# Fitting a nanobody to a Mycoplasma DUF2714 protein

How does a binder cover oily side chains without stranding the polar groups beside them? That is the problem posed by this DUF2714 domain-containing protein from an unclassified Mycoplasma, where helices, loops and strands bring aromatic, aliphatic, amide and acidic groups together at one site.

The target, possibly one domain of the protein: MASKVTAHCAKCNINYTYLFGESDQLILFNIFLDEYKKSQIELFDKEKFINYFKPIFLENIQEFKEFSEEKQLELLNDNYAKILNFFFPEEIELIKKNIVMNHNIEVFPIINTNLTETERSIISVPIMKIKFLTGEEYVRQYSNNVAYVQFTPDQQFLTCPVHLDLTAQFISEEKV

The starting nanobody: EVQLVESGGGLVQAGGSLRLSCVASGIDIEDHVMAWYRQPPGNERDWVATIKDFNRRYADSVKGRFTVSRDNAKNTLYLQMNSLEPEDTATYYCWDQYNEIWGQGTLVTVSS

This is the structural model for those sequences.
């Protein structure tokens, strides 16, 4: 479950929301990497993906069993495309040429600093961390003019997207 | 029908600039991982640049000289190539990772 933080910037007079941690929207990608690691199958190949996941969907998803084979294939293709589109090409190459030992994919709030003050907002992005058998680690980084949201040490203030400074005062946190 | 069509290739002097376009039809590319690859004569296809959302990534050999961008209203991917070198001579391909579709390519020749 992810943590939704609400904070108020007195300078903007605006409430902002920040999303951290395990998001339901990312579960699919974590499961994919678990199965990739476990199966030793090249699951980035569409045919191998479909053949591997079809029986898993049949066993674990009640609604899937009731669909026609044509609809089942459509859903498998849609899931494959979504998963493939999650990874950058160089990440796919890195994963394919190494042995994945551990992974974690969580949401983290960032700000696109290429935008003007009036256009800026809090954006939730996936941060993927992978540790390989060699001991090497990969962390997905967003390098194009991005500010990662920070907290003050006492966790009472967060980064405001307009001011790019720790002016958003913490109000509440809830699990979502 | 999903289709990617590259254009903008041609002959250019070393130090010059070109802008490549890749027009997509039959799909909306806004949310897709899109990339440029190139294949030098007699060589394998090499990655050049990737764009997804606001994030852009470049091969070391082109960093600082090439810029990938996207115009969502025109459903078009661009590659701005500056300070071209003879080693940049290649056929340039547009790639839509979501659909796993290549364009036909556009030839860039950089003369010394």
């Amino acid at each position: 479950m992810a943590s939704k933080v609400t904070a108020h910037c007195a300078k903007c007079n605006i409430n902002y929301t920040y999303l951290f941690g395990e998001s339901d929207q990312l579960i699919l990608f974590n499961i994919f990497l678990d199965e990739y690691k476990k199966s030793q199958i090249e699951l980035f190949d569409k045919e191998k993906f479909i053949n591997y996941f079809k029986p898993i969907f049949l066993e674990n998803i009640q609604e899937f069993k009731e669909f026609s084979e044509e609809k089942q294939l459509e859903l498998l293709n849609d899931n494959y495309a979504k998963i493939l589109n999650f990874f950058f090409p160089e990440e796919i190459e890195l994963i394919k040429k190494n042995i994945v030992m551990n992974h974690n994919i969580e949401v983290f709030p960032i700000i696109n600093t290429n935008l003007t003050e009036t256009e800026r907002s809090i954006i939730s992005v996936p941060i993927m961390k992978i540790k390989f058998l060699t001991g090497e680690e990969y962390v997905r980084q967003y390098s194009n003019n991005v500010a990662y949201v920070q907290f003050t040490p006492d966790q009472q203030f967060l980064t405001c997207p307009v001011h790019l400074d720790l002016t958003a005062q913490f109000i509440s946190e809830e699990k979502v | 029908e999903v289709q990617l069509v590259e254009s903008g290739g041609g002959l250019v002097q070393a130090g010059g600039s070109l802008r490549l376009s890749c027009v997509a039809s039959g799909i909306d590319i806004e949310d897709h991982v899109m990339a440029w690859y190139r294949q030098p004569p007699g060589n394998e296809r090499d990655w050049v640049a990737t764009i997804k959302d606001f994030n852009r990534r470049y091969a070391d050999s082109v960093k600082g000289r090439f810029t990938v961008s996207r115009d969502n209203a025109k459903n078009t991917l661009y590659l701005q190539m500056n300070s071209l070198e003879p080693e940049d001579t290649a056929t340039y391909y547009c790639w839509d990772q979501y659909n796993e579709i290549w364009g036909q390519g556009t030839l860039v020749t950089v003369s010394s």

Every verdict on binding here comes from assessing computed structures, not from measurement. Residues are numbered sequentially along each chain, not by an antibody scheme.

## 1. T50V

What happens when T50V trades a hydroxyl for a methyl in CDR2? The mutant is predicted to bind worse than the starting design, which remains the baseline. Threonine and valine both rest against target F88 and P89, so the contacts leave the loss unexplained. As the two are similar in shape, the hydroxyl itself may matter.

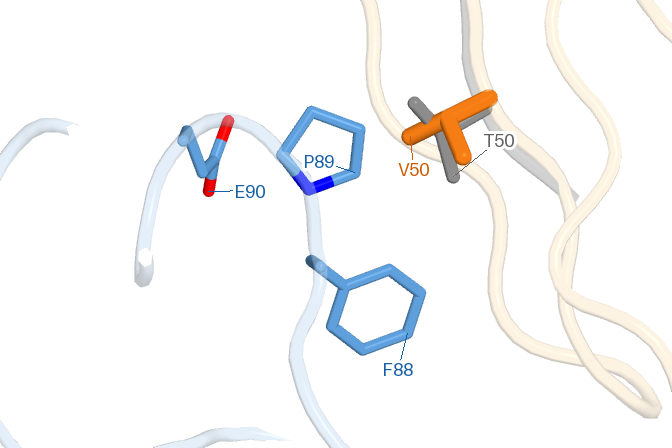
T50V beside target F88, P89 and E90, with the old side chain gray, the new one orange and target residues blue. The close-ups each come from a single predicted structure, whose polar contacts are dashed; some don't hold up in repeat predictions, and the text doesn't count them.

## 2. T50M/K52N

How about two CDR2 swaps, T50M/K52N? Predicted binding is far worse. In the baseline, binder T50 and K52 both lean on target F88, but the mutant cannot be placed reliably. Methionine may crowd that ring, or asparagine may fall short of it, and the pair cannot tell us which.

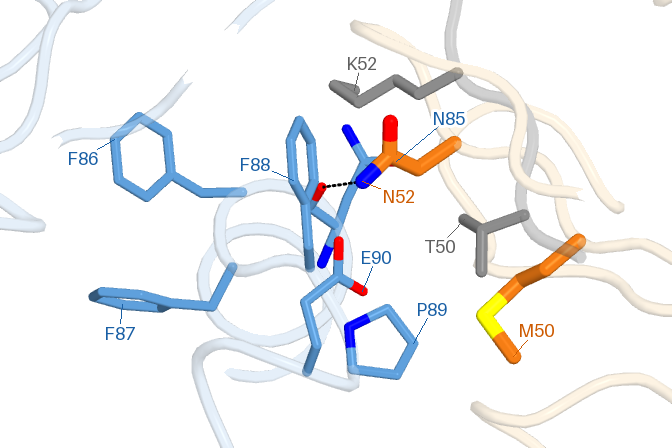
T50M/K52N along the target stretch from N85 to E90.

## 3. V33I

What does one extra carbon do in CDR1, with V33I? This mutant is predicted to bind better and becomes the baseline. The residue keeps its backbone hydrogen bond and packing with target N85, while exchanging target P89 for F86 and F88. Reaching those phenylalanines plausibly buries more nonpolar surface, even as binder E100 loses its hydrogen bond to target Y80.

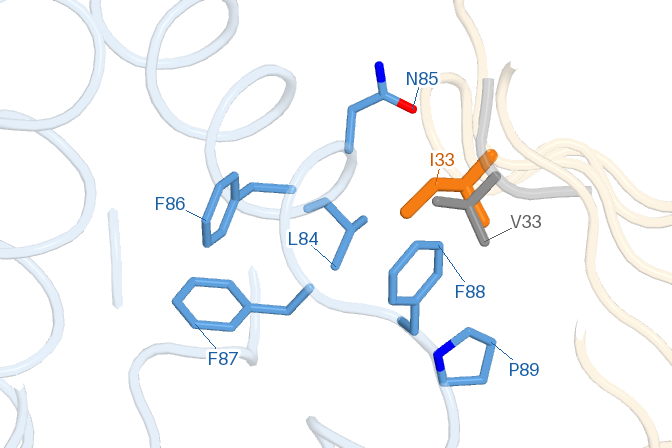
V33I with target N85, F86, F88 and P89.

## 4. I33N/E100D

Where does I33N/E100D take us? To far worse predicted binding, with no dependable pose. Binder I33 lies against target N85, F86 and F88, and E100 in CDR3 against target L84. One swap makes a hydrocarbon contact polar and the other shortens an acid, so either could contribute.

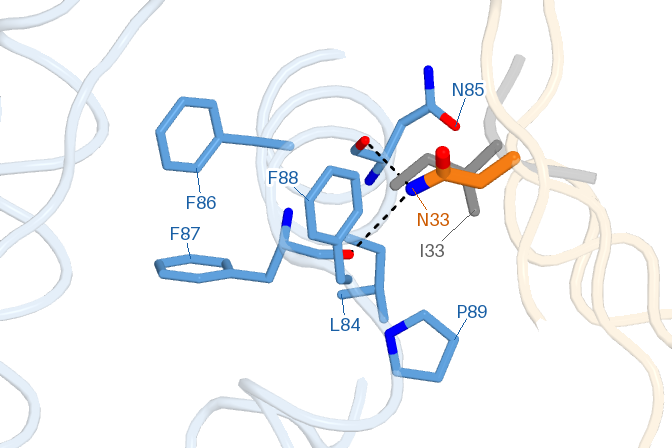
I33N with target N85, F86 and F88.

## 5. F54R/R57K

What do you expect from F54R/R57K in CDR2? It is predicted to bind far worse, and its placement is uncertain. Binder F54 normally nestles among target I110, I123, Y142 and V146, an unlikely home for a charge. Binder R57 forms salt bridges with target E90 and E91 and a hydrogen bond to the Q141 backbone; lysine keeps the charge but changes the bonding geometry. Neither effect is isolated.

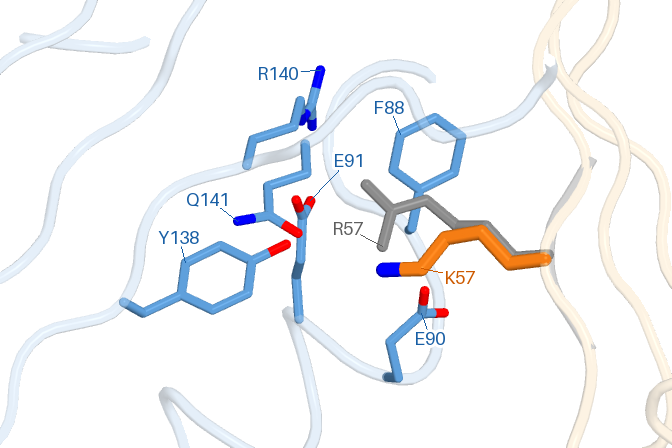
R57K laid onto the earlier design's pose, near target E90, E91 and Q141.

## 6. T50L

And a leucine in CDR2, T50L? The mutant is expected to bind far worse. Leucine touches target F88 as well as P89, whereas this baseline's threonine meets only P89, and binder E100 regains its hydrogen bond to target Y80.

Elsewhere, however, binder I33 leaves target F86, framework W47 leaves target E90, and binder R57 loses its salt bridge to target E91. The larger side chain seems to win local contact by unsettling its neighbours.

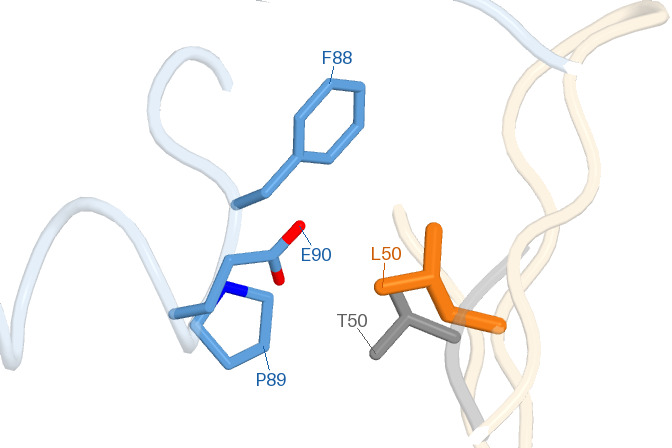
T50L beside target F88, P89 and E90.

## 7. Q97L/E100S

How does CDR3 respond to Q97L/E100S? Modelled binding is far worse, and no convincing complex emerges. Binder Q97 hydrogen-bonds to the backbone of target L84 and F87, which a leucine side chain cannot do. Serine may also lack the reach of binder E100 toward target L84.

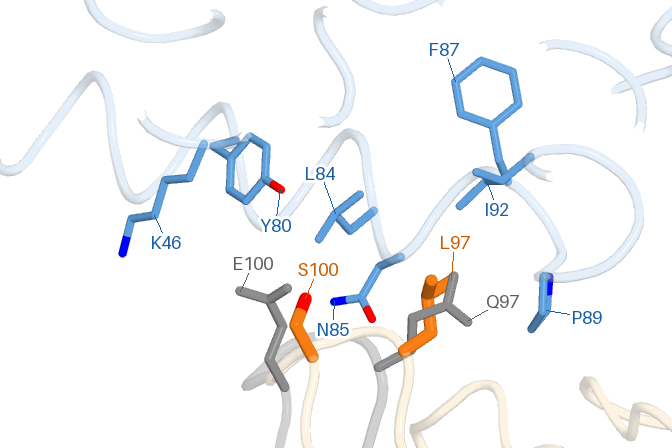
Q97L/E100S with target Y80, L84, F87 and P89.

## 8. I33N

What about I33N alone? It is predicted to bind far worse, without a trustworthy pose, so this CDR1 swap does its damage even without E100D. Asparagine is close to isoleucine in size, which suggests that the surface formed by target F86 and F88 is poor compensation for taking an amide out of water.

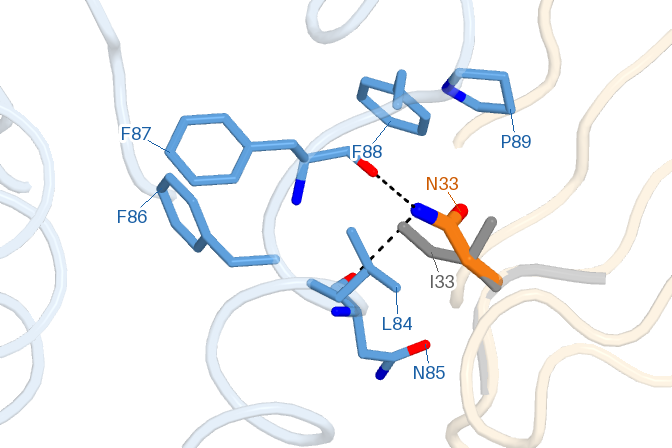
I33N along the target stretch from L84 to P89.

## 9. Q97F

What if Q97F puts a ring in CDR3? The prediction is far worse binding, with the nanobody's position unresolved. Glutamine lies against target P89 while bonding to the backbone of L84 and F87. Phenylalanine could suit a proline, but it offers no side-chain hydrogen bonds and may be too bulky here.

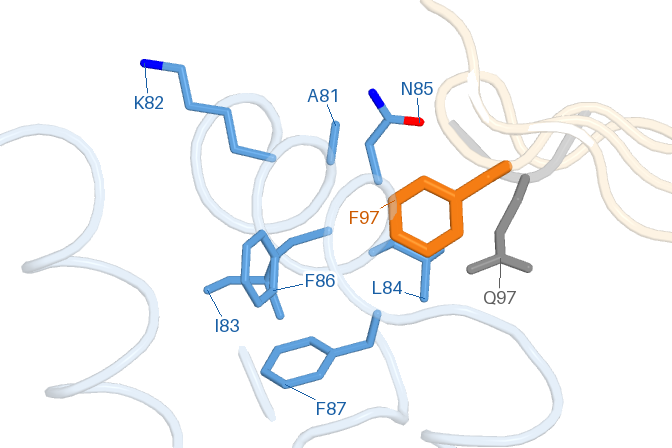
Q97F laid onto the earlier design's pose, near target L84, N85 and F87.

## 10. D31T/Q97N

How does D31T/Q97N fare, altering CDR1 and CDR3 together? It is predicted to bind better, and both swaps join I33 in the baseline. Binder T31 keeps the backbone hydrogen bond to target N85. Binder N97, one carbon shorter than glutamine, still bonds to the backbone of target L84 and F87 and meets P89.

The differences lie elsewhere. Binder I33 adds target P89, and binder Y37 gains packing and a hydrogen bond with target E93. Binder R57 gives up its salt bridge to target E91 but escapes the like charge of target R140. The nanobody may be seated more comfortably, though neither swap can claim that alone.

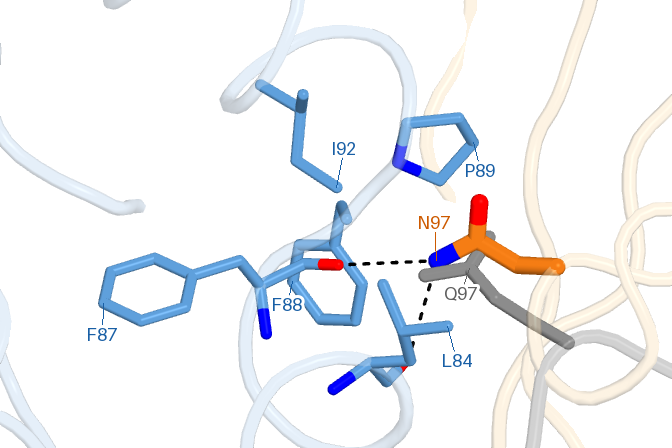
Q97N with target L84, F87 and P89.

## 11. T31N/F54I

What follows from T31N/F54I? Far worse binding is predicted. Binder N31 retains the backbone bond to target N85, but I54 only grazes target I110, N112, I123 and V146, where phenylalanine sits against I110, Y142 and V146. Binder Y37 also parts from target E93, and binder N55 loses a hydrogen bond to the target S143 backbone. The missing ring is a plausible cause, although T31N may share the blame.

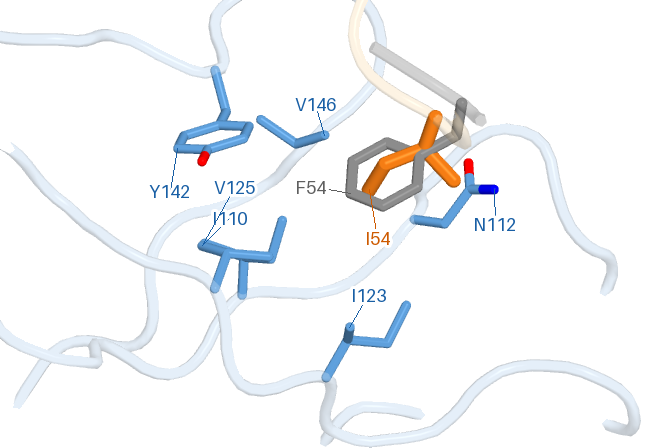
F54I among target I110, N112, I123, Y142 and V146.

## 12. N97K

What does a positive charge do in CDR3, through N97K? The mutant is predicted to bind far worse and finds no reliable pose. Lysine can donate hydrogen bonds, but its long, charged side chain is probably a poor substitute for a compact amide against the backbone of target L84 and F87.

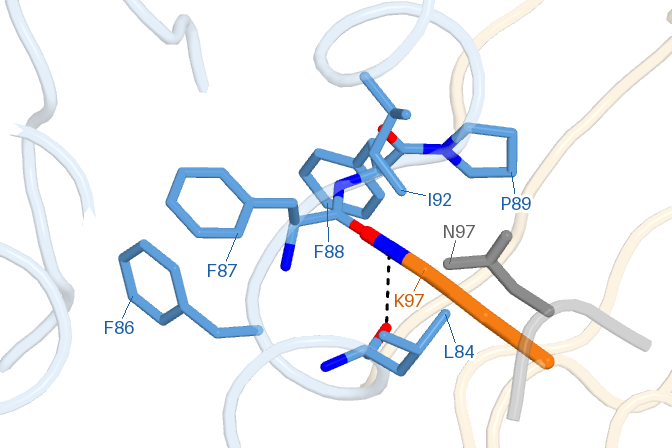
N97K with target L84, F87 and P89.

## 13. T31I/F54Y

What is your guess for T31I/F54Y? Computed binding is far worse, and the arrangement of the complex is unclear. Tyrosine preserves the CDR2 ring but brings a hydroxyl toward target I110, Y142 and V146, where it may find no partner. Binder T31 bonds to target N85 through backbone, yet isoleucine could still disturb CDR1, so the cause stays open.

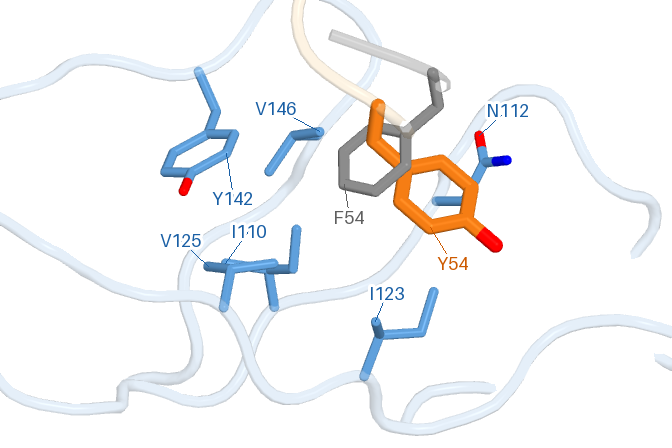
F54Y among target I110, Y142 and V146.

## 14. I33V/F54L

What if I33V/F54L shrinks two hydrophobic side chains? This pair is predicted to bind far worse, with no pose secure enough to read. Binder I33 spans target N85, F86, F88 and P89, while binder F54 covers the patch around target Y142. Trimming both may loosen two separate holds at once.

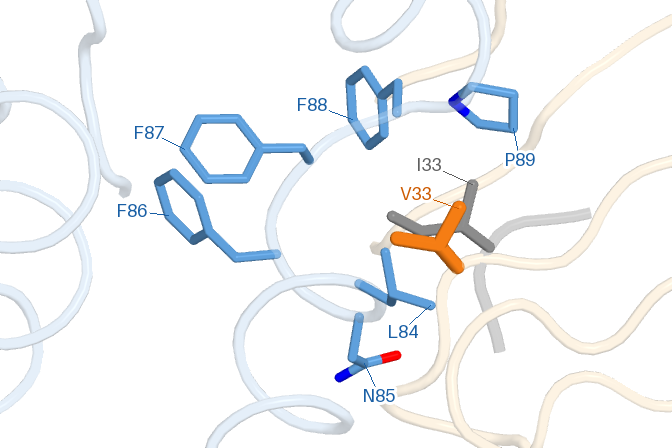
I33V with target N85, F86, F88 and P89.

## 15. R57N/Y98K

What comes of R57N/Y98K, which removes a positive charge from CDR2 and adds one to CDR3? The mutant is predicted to bind better, and both swaps carry into the baseline. Binder R57 has a salt bridge to target E90, packing with F88, and hydrogen bonds to Y138 and the Q141 backbone; asparagine simply hydrogen-bonds to E90. Binder K98 lies along target A81 and N85, just as tyrosine does.

Binder I33 also loses target P89, and binder Y37 loses target E93, so the contacts do not readily explain the gain. A small neutral residue might cost less to bury than arginine, but the two swaps are not tested apart.

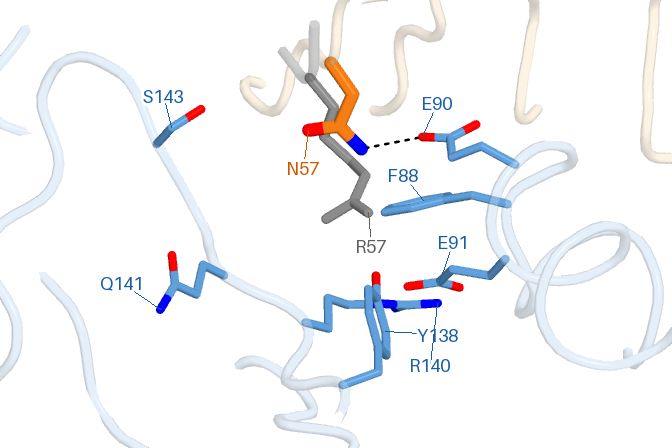
R57N near target F88, E90, Y138 and Q141.

## 16. F54L/R56T

How do the nearby CDR2 swaps F54L/R56T turn out? They give far worse predicted binding and no credible placement. Binder R56 only brushes target S143 and N144, whereas binder F54 is seated against target I110, Y142 and V146. Suspicion therefore falls on losing the ring, though threonine could also alter the loop.

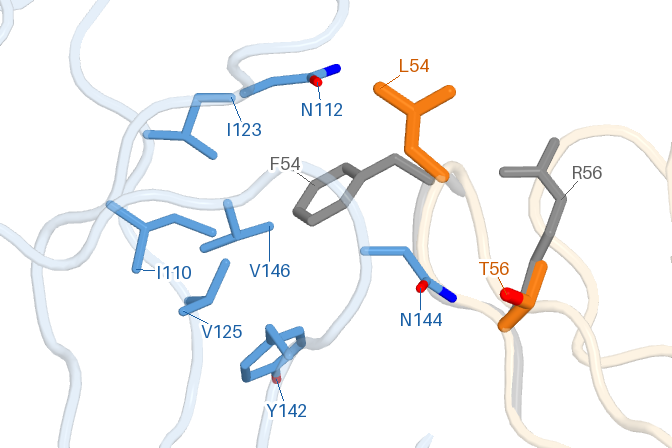
F54L/R56T laid onto the earlier design's pose, near target I110, Y142, N144 and V146.

## 17. I33V/K98L

And I33V/K98L, in CDR1 and CDR3? It is predicted to bind worse. Valine keeps target N85 and F88 but trades F86 for P89, and leucine holds target A81 while letting go of N85. Binder N55 gains target F88 and binder W95 gains target P89, while binder T50 and E100 lose their packing with target P89 and Y80, respectively. The result fits the earlier preference for isoleucine, though K98L may contribute.

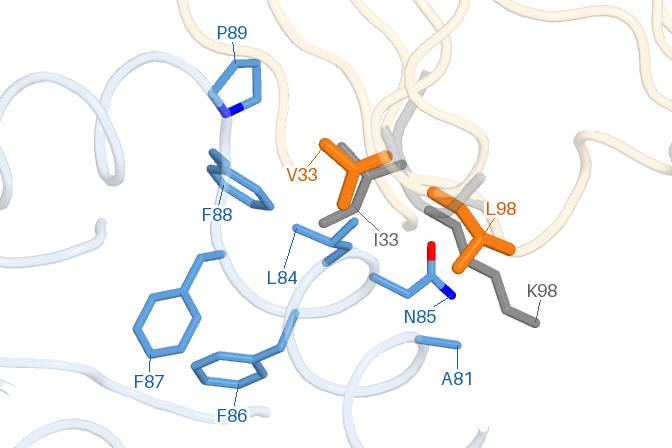
I33V/K98L with target A81, N85, F86, F88 and P89.

## 18. N97S

What happens when N97S replaces the CDR3 amide with a hydroxyl? The mutant is expected to bind far worse, and its pose is unsettled. Serine is polar, but probably too short to reproduce asparagine's bonds to the backbone of target L84 and F87.

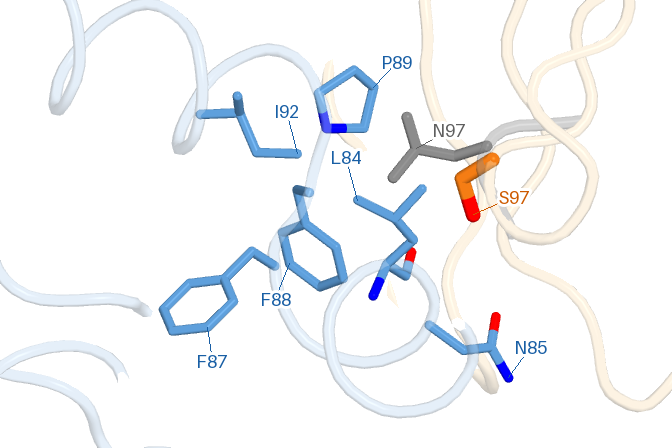
N97S laid onto the earlier design's pose, near target L84, F87 and P89.

## What does this target want?

The best design carries D31T/V33I/R57N/Q97N/Y98K and is predicted to bind far better than the start, with a confidently modelled interface.

Its sequence: EVQLVESGGGLVQAGGSLRLSCVASGIDIETHIMAWYRQPPGNERDWVATIKDFNRNYADSVKGRFTVSRDNAKNTLYLQMNSLEPEDTATYYCWDNKNEIWGQGTLVTVSS

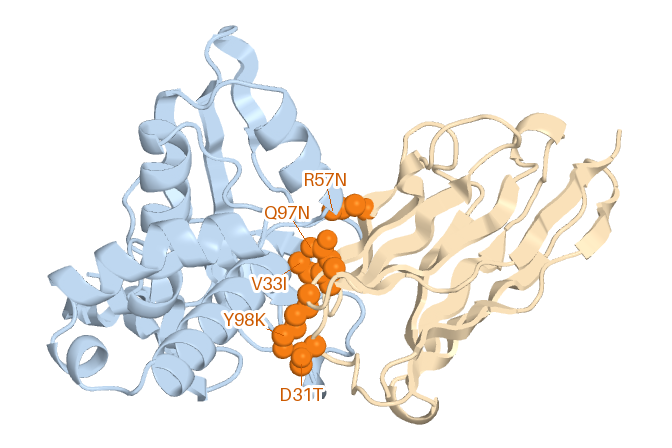
The whole final complex, with the target pale blue, the binder pale orange and the side chains that differ from the start as orange spheres.

The predictions favor nonpolar holds in CDR1 and CDR2. At binder position 33, isoleucine against target F86 and F88 does better than valine and far better than asparagine. At position 54, they favor keeping phenylalanine against target I110, Y142 and V146: every mutant replacing it is predicted to bind far worse, although each carries a second swap.

They also favor closely sized polar groups. Binder position 97 wants a neutral amide facing the backbone of target L84 and F87, and phenylalanine, lysine, serine and probably leucine are best avoided. Position 50 prefers threonine to valine or leucine; in the final model it rests on target F88 and P89 and, with binder W47 and N57, hydrogen-bonds to target E90.

Binder T31, N57 and K98 are supported only as members of pairs, and K52 and E100 are never changed alone, so their individual requirements are less certain. Overall, the predictions favor preserving the hydrophobic fit at binder positions 33 and 54 and the hydrogen bonding at 50 and 97, and they warn against adding bulk merely to touch more of the target.